The target is a bacterial PadR family transcriptional regulator.

Target sequence: MPKGDFLGEFELFVLLALVHLGEDAYGVTIRQEIERRTDRAVAIGAVYATLARLQDKGLVRHAISEPQPIQGGRARKCFTLTPAGDRALAHTTGMLARMMHGWRPRTQPR

Starting nanobody, numbered sequentially along its chain: QVQLVESGGGSVQAGGSLRLSCAASGYIYDIHSMGWFRQAPGKEREGVAALLTVSGRTYYADSVKGRFTVSLDNAKNTVYLQMNSLKPEDTALYYCAAGRSISKPITRPEDVDYWGQGTQVTVSA

Predicted structure:
């Protein structure tokens, strides 16, 4: 992993949303997926700013989707993980799994 | 190192069911896709079913869709293949497989990072 390129918490949420959404990942659906899973309000501007940073880091890219029969009829640009993004996300989730091994926070009575 | 150990293979008459299990052990934290392949005599090894562990999304070969179900027990690190309505053409050596990609399922042999030893399934007419 490149030094200084560790994923921030919201970057992690955006990347995980891409994994859940597959080919249906664009700004609005990413926001909705994060909100649904975390019960936190998410500004659409924060999602786009984070996607831009992830793209600058080479972790996501635009993918071409089929044109939609909506105003203009233009193909929408969906977001997908690059191979580097896949590896970075897999690495971070692996570290989290190791840190959480054996942890049971809500089932421990006093 | 990751070890994949299959069980549940055997012989059954057409129309019957079998359930295969595959327990993963060792350094399992980098496994993000699990699934099943099979190889019939004289044929190439082919993907049967796969799942992504994070999303839960599942993938099936057209020939088994609706009859086979892949599932994962995260607590046991065990993937299952429930095979219903078995046909003689399902006769094959079935392999457990695992991959490290978090977003791409193991649907082709080149996607696989770890293989099991295989378990035989035989379906008689």
């Amino acid at each position: 992993m490149p030094k200084g390129d560790f994923l921030g918490e919201f970057e992690l949420f955006v990347l995980l949303a891409l994994v859940h959404l597959g080919e249906d990942a664009y700004g609005v659906t990413i926001r909705q997926e994060i909100e649904r899973r975390t019960d936190r309000a998410v500004a659409i501007g924060a999602v786009y700013a984070t996607l831009a940073r992830l793209q600058d880091k080479g972790l996501v890219r635009h993918a071409i989707s089929e044109p939609q029969p909506i105003q203009g009829g233009r193909a929408r640009k969906c977001f997908t993980l690059t191979p580097a993004g896949d590896r970075a996300l897999a690495h971070t989730t692996g570290m989290l799994a190791r840190m959480m091994h054996g942890w049971r926070p809500r089932t421990q009575p006093r | 190192q990751v070890q994949l150990v299959e069980s549940g293979g055997g012989s059954v008459q057409a129309g019957g069911s079998l359930r295969l299990s595959c327990a993963a052990s060792g350094y399992i934290y980098d496994i993000h896709s699990m699934g099943w392949f099979r190889q019939a005599p004289g044929k190439e090894r082919e993907g049967v079913a796969a799942l992504l562990t994070v999303s839960g999304r599942t993938y099936y070969a057209d020939s088994v869709k609706g009859r086979f179900t892949v599932s994962l027990d995260n607590a046991k690190n065990t993937v299952y293949l429930q095979m219903n309505s078995l046909k003689p053409e399902d006769t094959a050596l079935y392999y457990c497989a695992a991959g490290r990609s978090i977003s791409k399922p193991i649907t082709r042999p080149e996607d696989v990072d770890y293989w099991g030893q295989g378990t035989q399934v035989t379906v008689s007419a």

Every structure and binding outcome here comes from a computer prediction, and none has been measured experimentally.

In the binder's CDR3, S101 hydrogen-bonds to target D86. Does S101N weaken or strengthen the association?

Result: It is predicted to weaken it greatly, and the model cannot place the binder reliably. Asparagine can also donate hydrogen bonds, but may be too long for this spot.

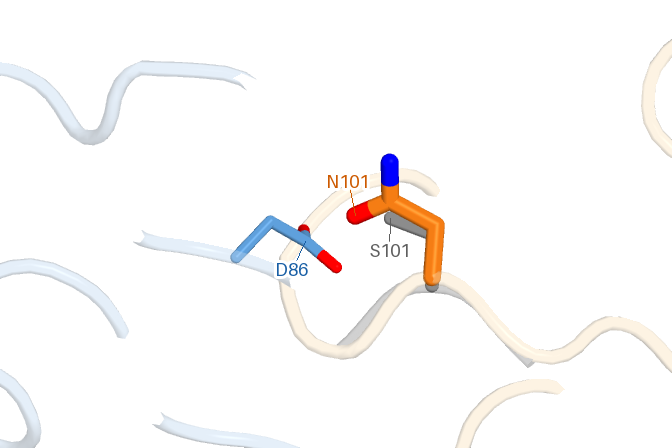
S101N near target D86, laid onto the earlier pose, with the old side chain gray, the new one orange and target residues blue. The close-ups each come from a single predicted structure, whose polar contacts are dashed; the text follows the consensus of the predictions, so the two can differ.

Binder Y27 hydrogen-bonds to target R98, and H32 rests on A90. I102 and S103 both hydrogen-bond to target D86, with I102 also touching L89 and A90. What happens with Y27W, H32M, I102W and S103H?

Result: Predicted binding drops sharply, leaving no trustworthy pose. Larger rings may crowd the D86 site, though no single substitution can be blamed.

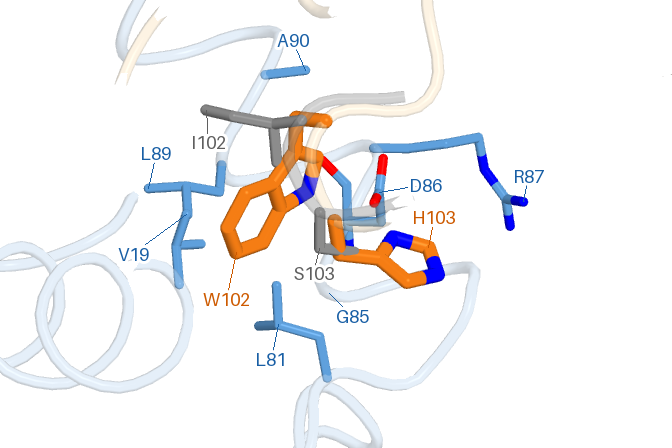
I102W and S103H near target D86, L89 and A90, laid onto the earlier pose.

True or false: Y27G with S103Y, replacing the binder's hydrogen-bond partners for target R98 and D86, strengthens binding.

Result: False; modelled binding is far weaker and the placement uncertain. Glycine removes a side chain, while tyrosine probably holds its hydroxyl too far out to mimic serine.

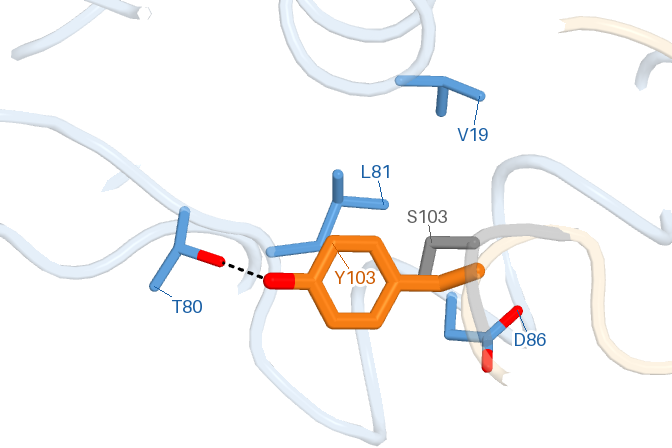
S103Y near target V19, L81 and D86.

Does Y27H with S103R, at those same contacts with target R98 and D86, weaken or strengthen the association?

Result: It weakens the predicted association severely, with no dependable pose. Arginine complements aspartate in charge, but may not fit where serine does.

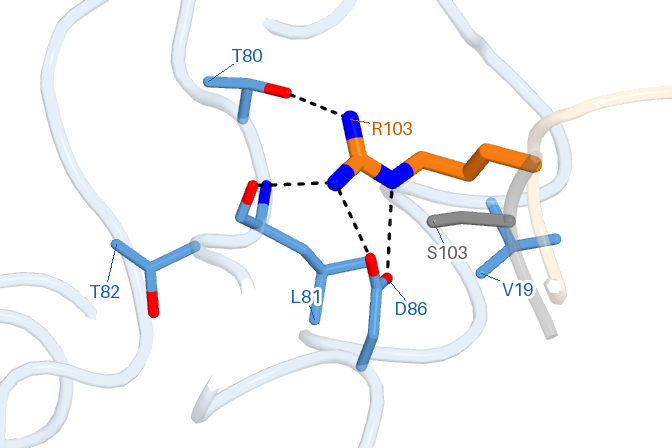
S103R near target V19, L81 and D86.

In CDR1, binder D30 has no steady contact and H32 touches target A90. In CDR2, V54 and S55 lie against target V19. What happens with D30F, H32F, V54I and S55T?

Result: Predicted binding increases, and this becomes the incumbent, the best design so far. F30 meets target H91, G94 and R98, while F32 covers A90 and T93. T55 touches target V19 and H20, and I54 only grazes H20 and T93. Binder Y27 and Y29 also gain packing on target R98 and H101, respectively. Broader nonpolar contact may help, but the credit cannot be divided.

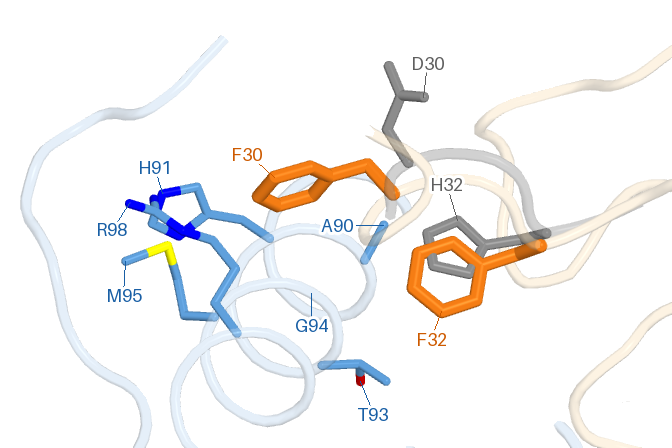
H32F and D30F near target A90, H91, T93, G94 and R98.

Binder F30 lies on target H91, G94 and R98, and T55 on V19 and H20. R100 skims target D86 and A90, while T107 makes no lasting contact. True or false: F30D, T55S, R100G and T107I together strengthen binding.

Result: False; computed binding is much weaker, and the pose becomes unreliable. Lost packing or a glycine-loosened CDR3 could be responsible.

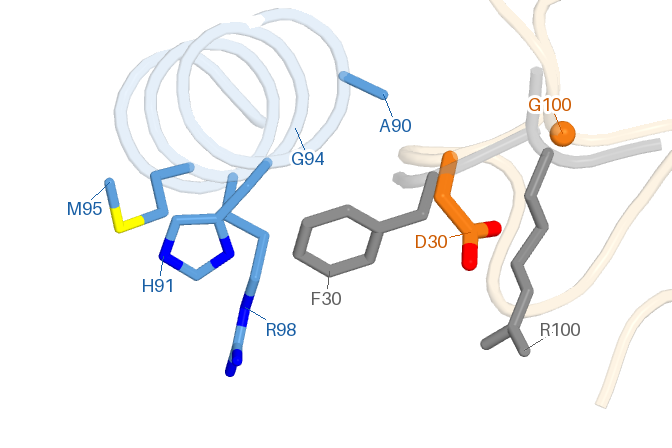
F30D and R100G near target A90, H91, G94 and R98.

Binder T55 sits against target V19 and H20. Does T55L weaken or strengthen the association?

Result: It is predicted to weaken it greatly. Leucine touches the same two residues, so the contacts do not explain the loss. Threonine's compact shape or hydroxyl may matter.

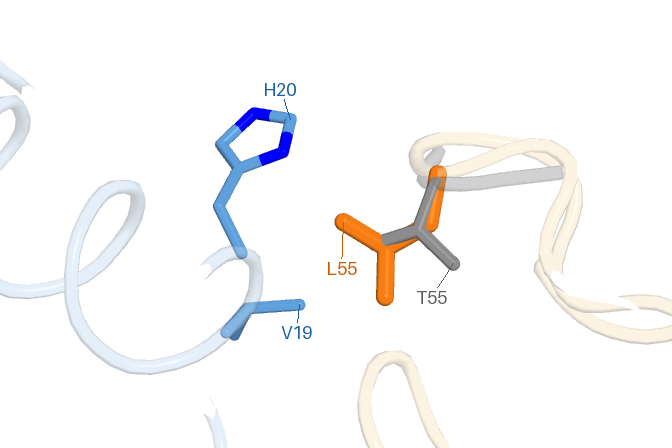
T55L beside target V19 and H20.

Binder F32 covers target A90 and T93, R57 hydrogen-bonds to the H20 backbone, and S101 and S103 bond to D86. What happens with F32M, R57H, S101W and S103Y?

Result: Predicted binding falls steeply, and no convincing pose emerges. Swapping both serines for aromatics plausibly disrupts the bonds to D86, though the other substitutions may contribute.

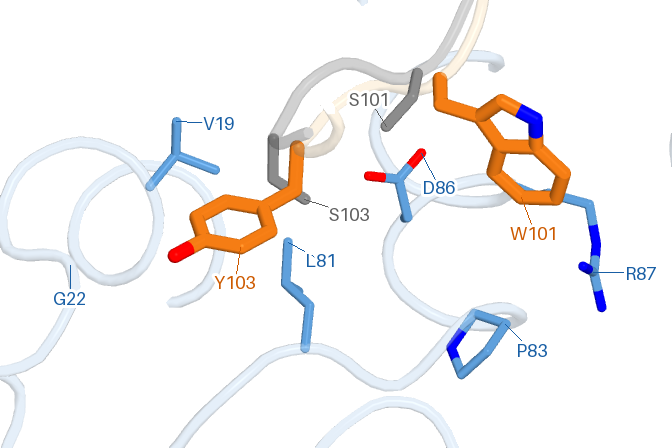
S103Y and S101W near target V19, L81 and D86, laid onto the earlier pose.

Binder Y29 contacts target A97, R98 and H101, hydrogen-bonding to the histidine. True or false: Y29L strengthens binding.

Result: False; predicted binding gets weaker. Leucine keeps A97 and R98 but loses H101, suggesting that tyrosine's reach and hydroxyl are useful here.

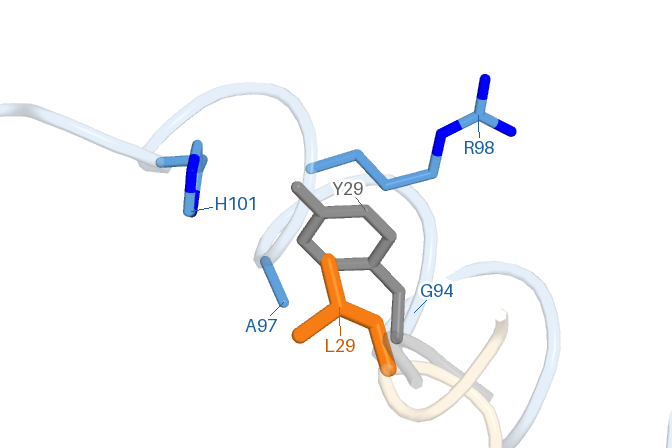
Y29L near target A97, R98 and H101.

Binder S101 hydrogen-bonds to target D86. Does S101T weaken or strengthen the association?

Result: It weakens the modelled association. Threonine touches D86 without making the bond, perhaps because its methyl group forces the hydroxyl aside. As with asparagine, being polar seems insufficient.

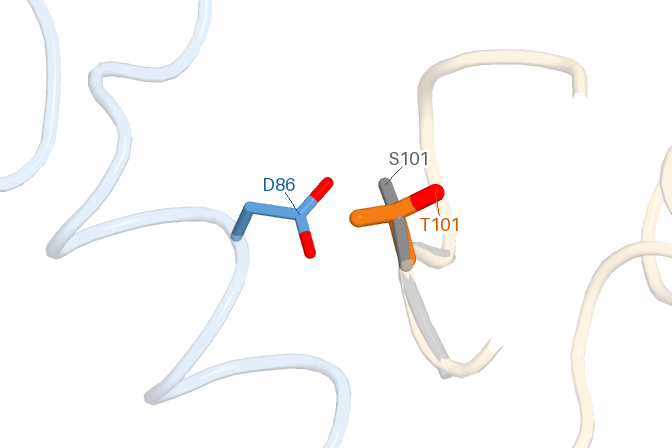
S101T beside target D86.

In CDR3, binder K104 only brushes target D86. What happens with K104H?

Result: Predicted binding stays about the same, and the incumbent is kept. Histidine's contact is equally faint, so lysine's charge probably contributes little.

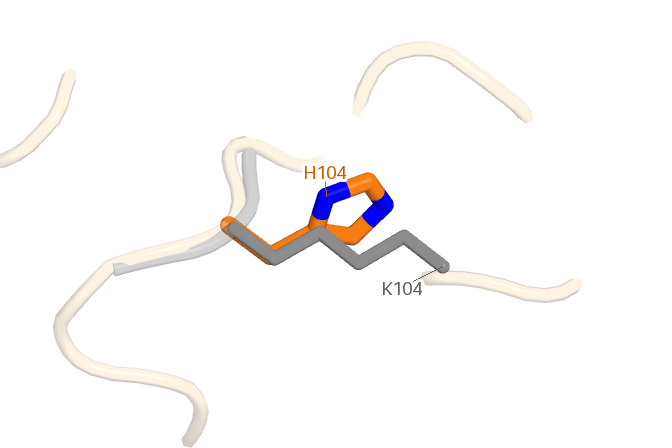
K104H, with no target residue close enough to draw.

Binder F30 rests on target H91, G94 and R98. True or false: F30D alone strengthens binding.

Result: True, predicted binding improves, and the substitution is carried forward. Aspartate makes no steady contact, so the contacts offer no explanation, though a negative charge may be welcome near R98. The earlier gain therefore seems to come from some combination of H32F, V54I and S55T.

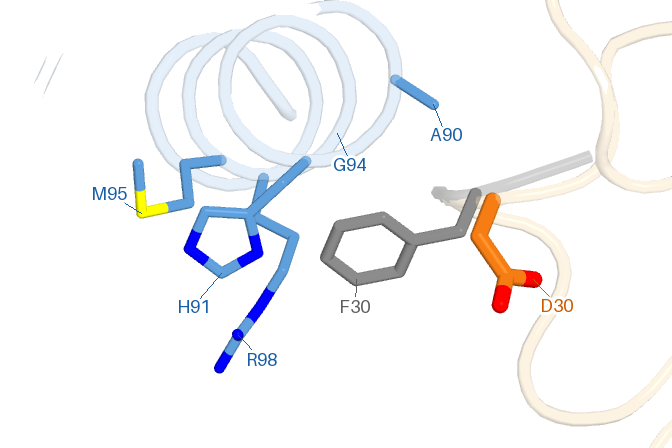
F30D near target H91, G94 and R98.

Binder I54 grazes target H20 and T93, while S103 bonds to D86 through both backbone and side chain. Does I54N with S103Y weaken or strengthen the association?

Result: It greatly weakens the predicted association, leaving the placement unresolved. Losing serine 103 is a recurring suspect, but making position 54 polar could also hurt.

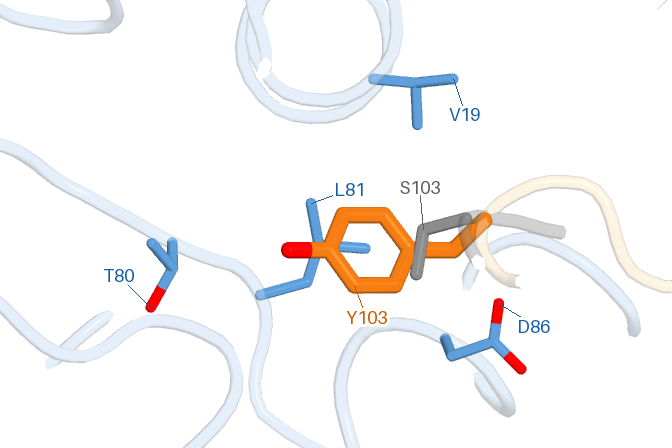
S103Y near target V19, L81 and D86.

Binder Y29 now contacts target A97 and R98, T55 touches V19 and H20, and S103 bonds to D86. G56 has no regular partner. What happens with Y29W, T55N, G56R and S103R?

Result: Computed binding decreases sharply, again without a reliable pose. All four side chains grow, so crowding is plausible.

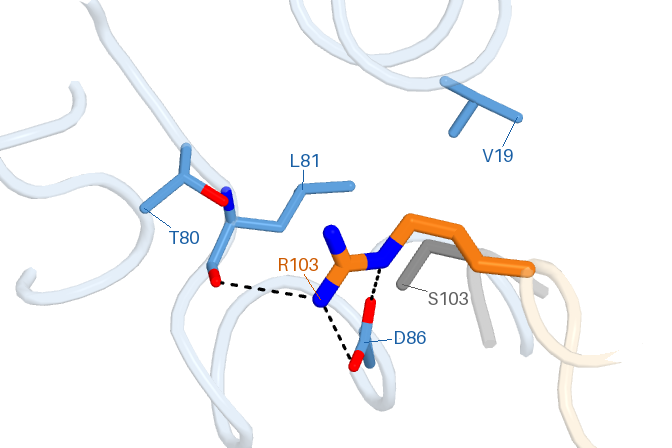
S103R near target V19, L81 and D86.

Binder Y27 now only skims target R98, and R100 lightly touches D86 and A90. True or false: Y27Q with R100K strengthens binding.

Result: True, predicted binding improves, giving a new incumbent. Q27 has no steady contact and K100 remains marginal, but binder D30 gains a salt bridge to target R98. Removing tyrosine may free that arginine, although neither substitution is tested alone.

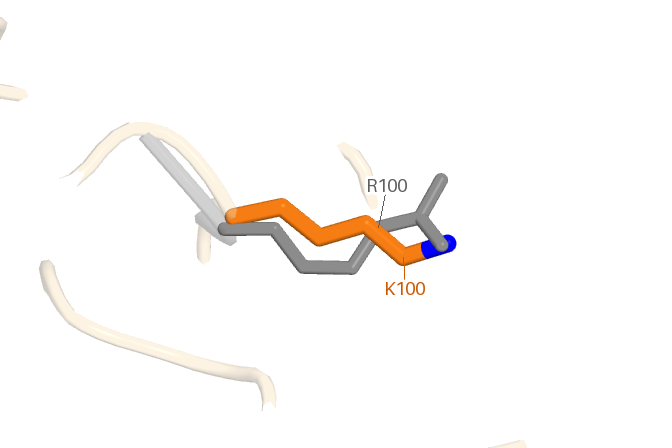
R100K, with no target residue close enough to draw.

Binder I102 hydrogen-bonds to target D86 through its backbone and nestles against D86, L89, A90 and T93. Does I102V weaken or strengthen the association?

Result: It is predicted to weaken it. Valine keeps the backbone bond and the other contacts but misses T93. Isoleucine's extra carbon probably fills this helical surface better.

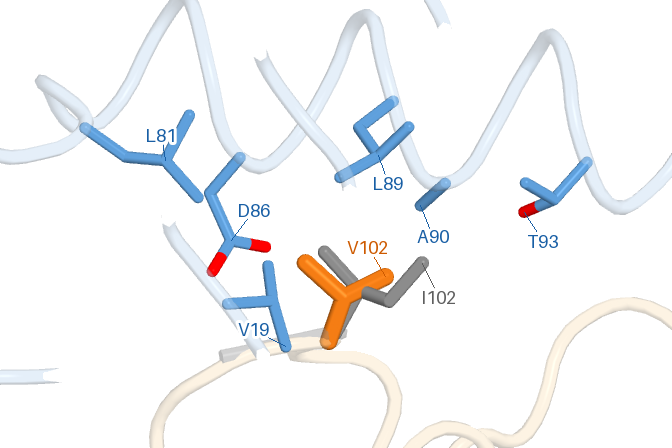
I102V near target D86, L89, A90 and T93.

Binder F32 covers target A90 and T93, T55 touches V19 and H20, and R57 bonds to the H20 backbone. I106 has no stable contact. What happens with F32H, T55S, R57K and I106P?

Result: Predicted binding decreases greatly. H32 still touches target A90 and gains a bond to its backbone, but loses T93. S55 keeps only target V19, while K57 and P106 have no steady partners. These losses plausibly add up, and proline may also distort CDR3.

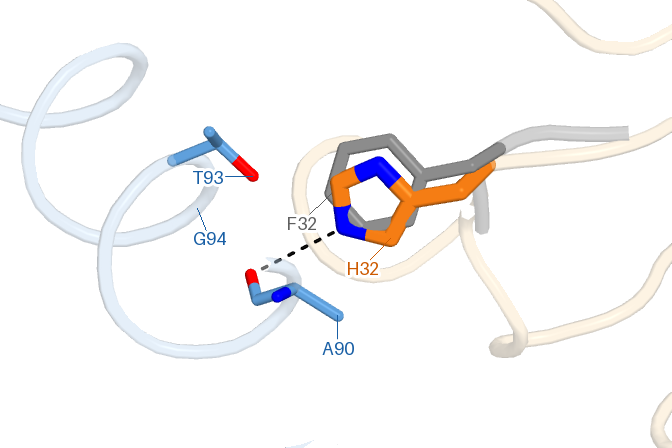
F32H near target A90, T93 and G94.

The best design overall carries Y27Q, H32F, V54I, S55T and R100K. It is predicted to bind far better than the starting nanobody, with moderate confidence in its interface.

Final sequence: QVQLVESGGGSVQAGGSLRLSCAASGQIYDIFSMGWFRQAPGKEREGVAALLTITGRTYYADSVKGRFTVSLDNAKNTVYLQMNSLKPEDTALYYCAAGKSISKPITRPEDVDYWGQGTQVTVSA

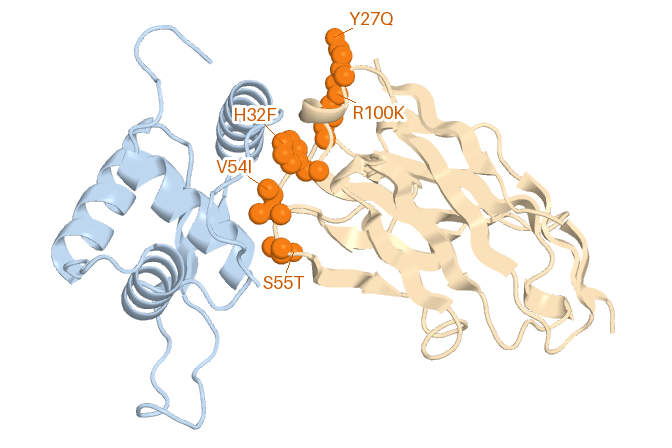
The final complex, with the target pale blue, the binder pale orange and side chains that differ from the start as orange spheres.

Against this target, the predictions favor small hydrogen-bonding side chains around D86: serines at binder positions 101 and 103. Between them, isoleucine at 102 adds a backbone bond and reaches target L89, A90 and T93, with phenylalanine at 32 helping to cover that helix.

Farther along, the favored design uses tyrosine at 29 for target A97, R98 and H101, and aspartate at 30 to pair with R98. At target V19 and H20, it uses isoleucine at 54 against the valine, compact threonine at 55 against both, and arginine at 57 for the histidine's backbone.

The predictions argue against leucine at 29 or 55, phenylalanine at 30, valine at 102 and even modest enlargement at 101. Bulky residues at 103 also look risky, although they always appear alongside other substitutions.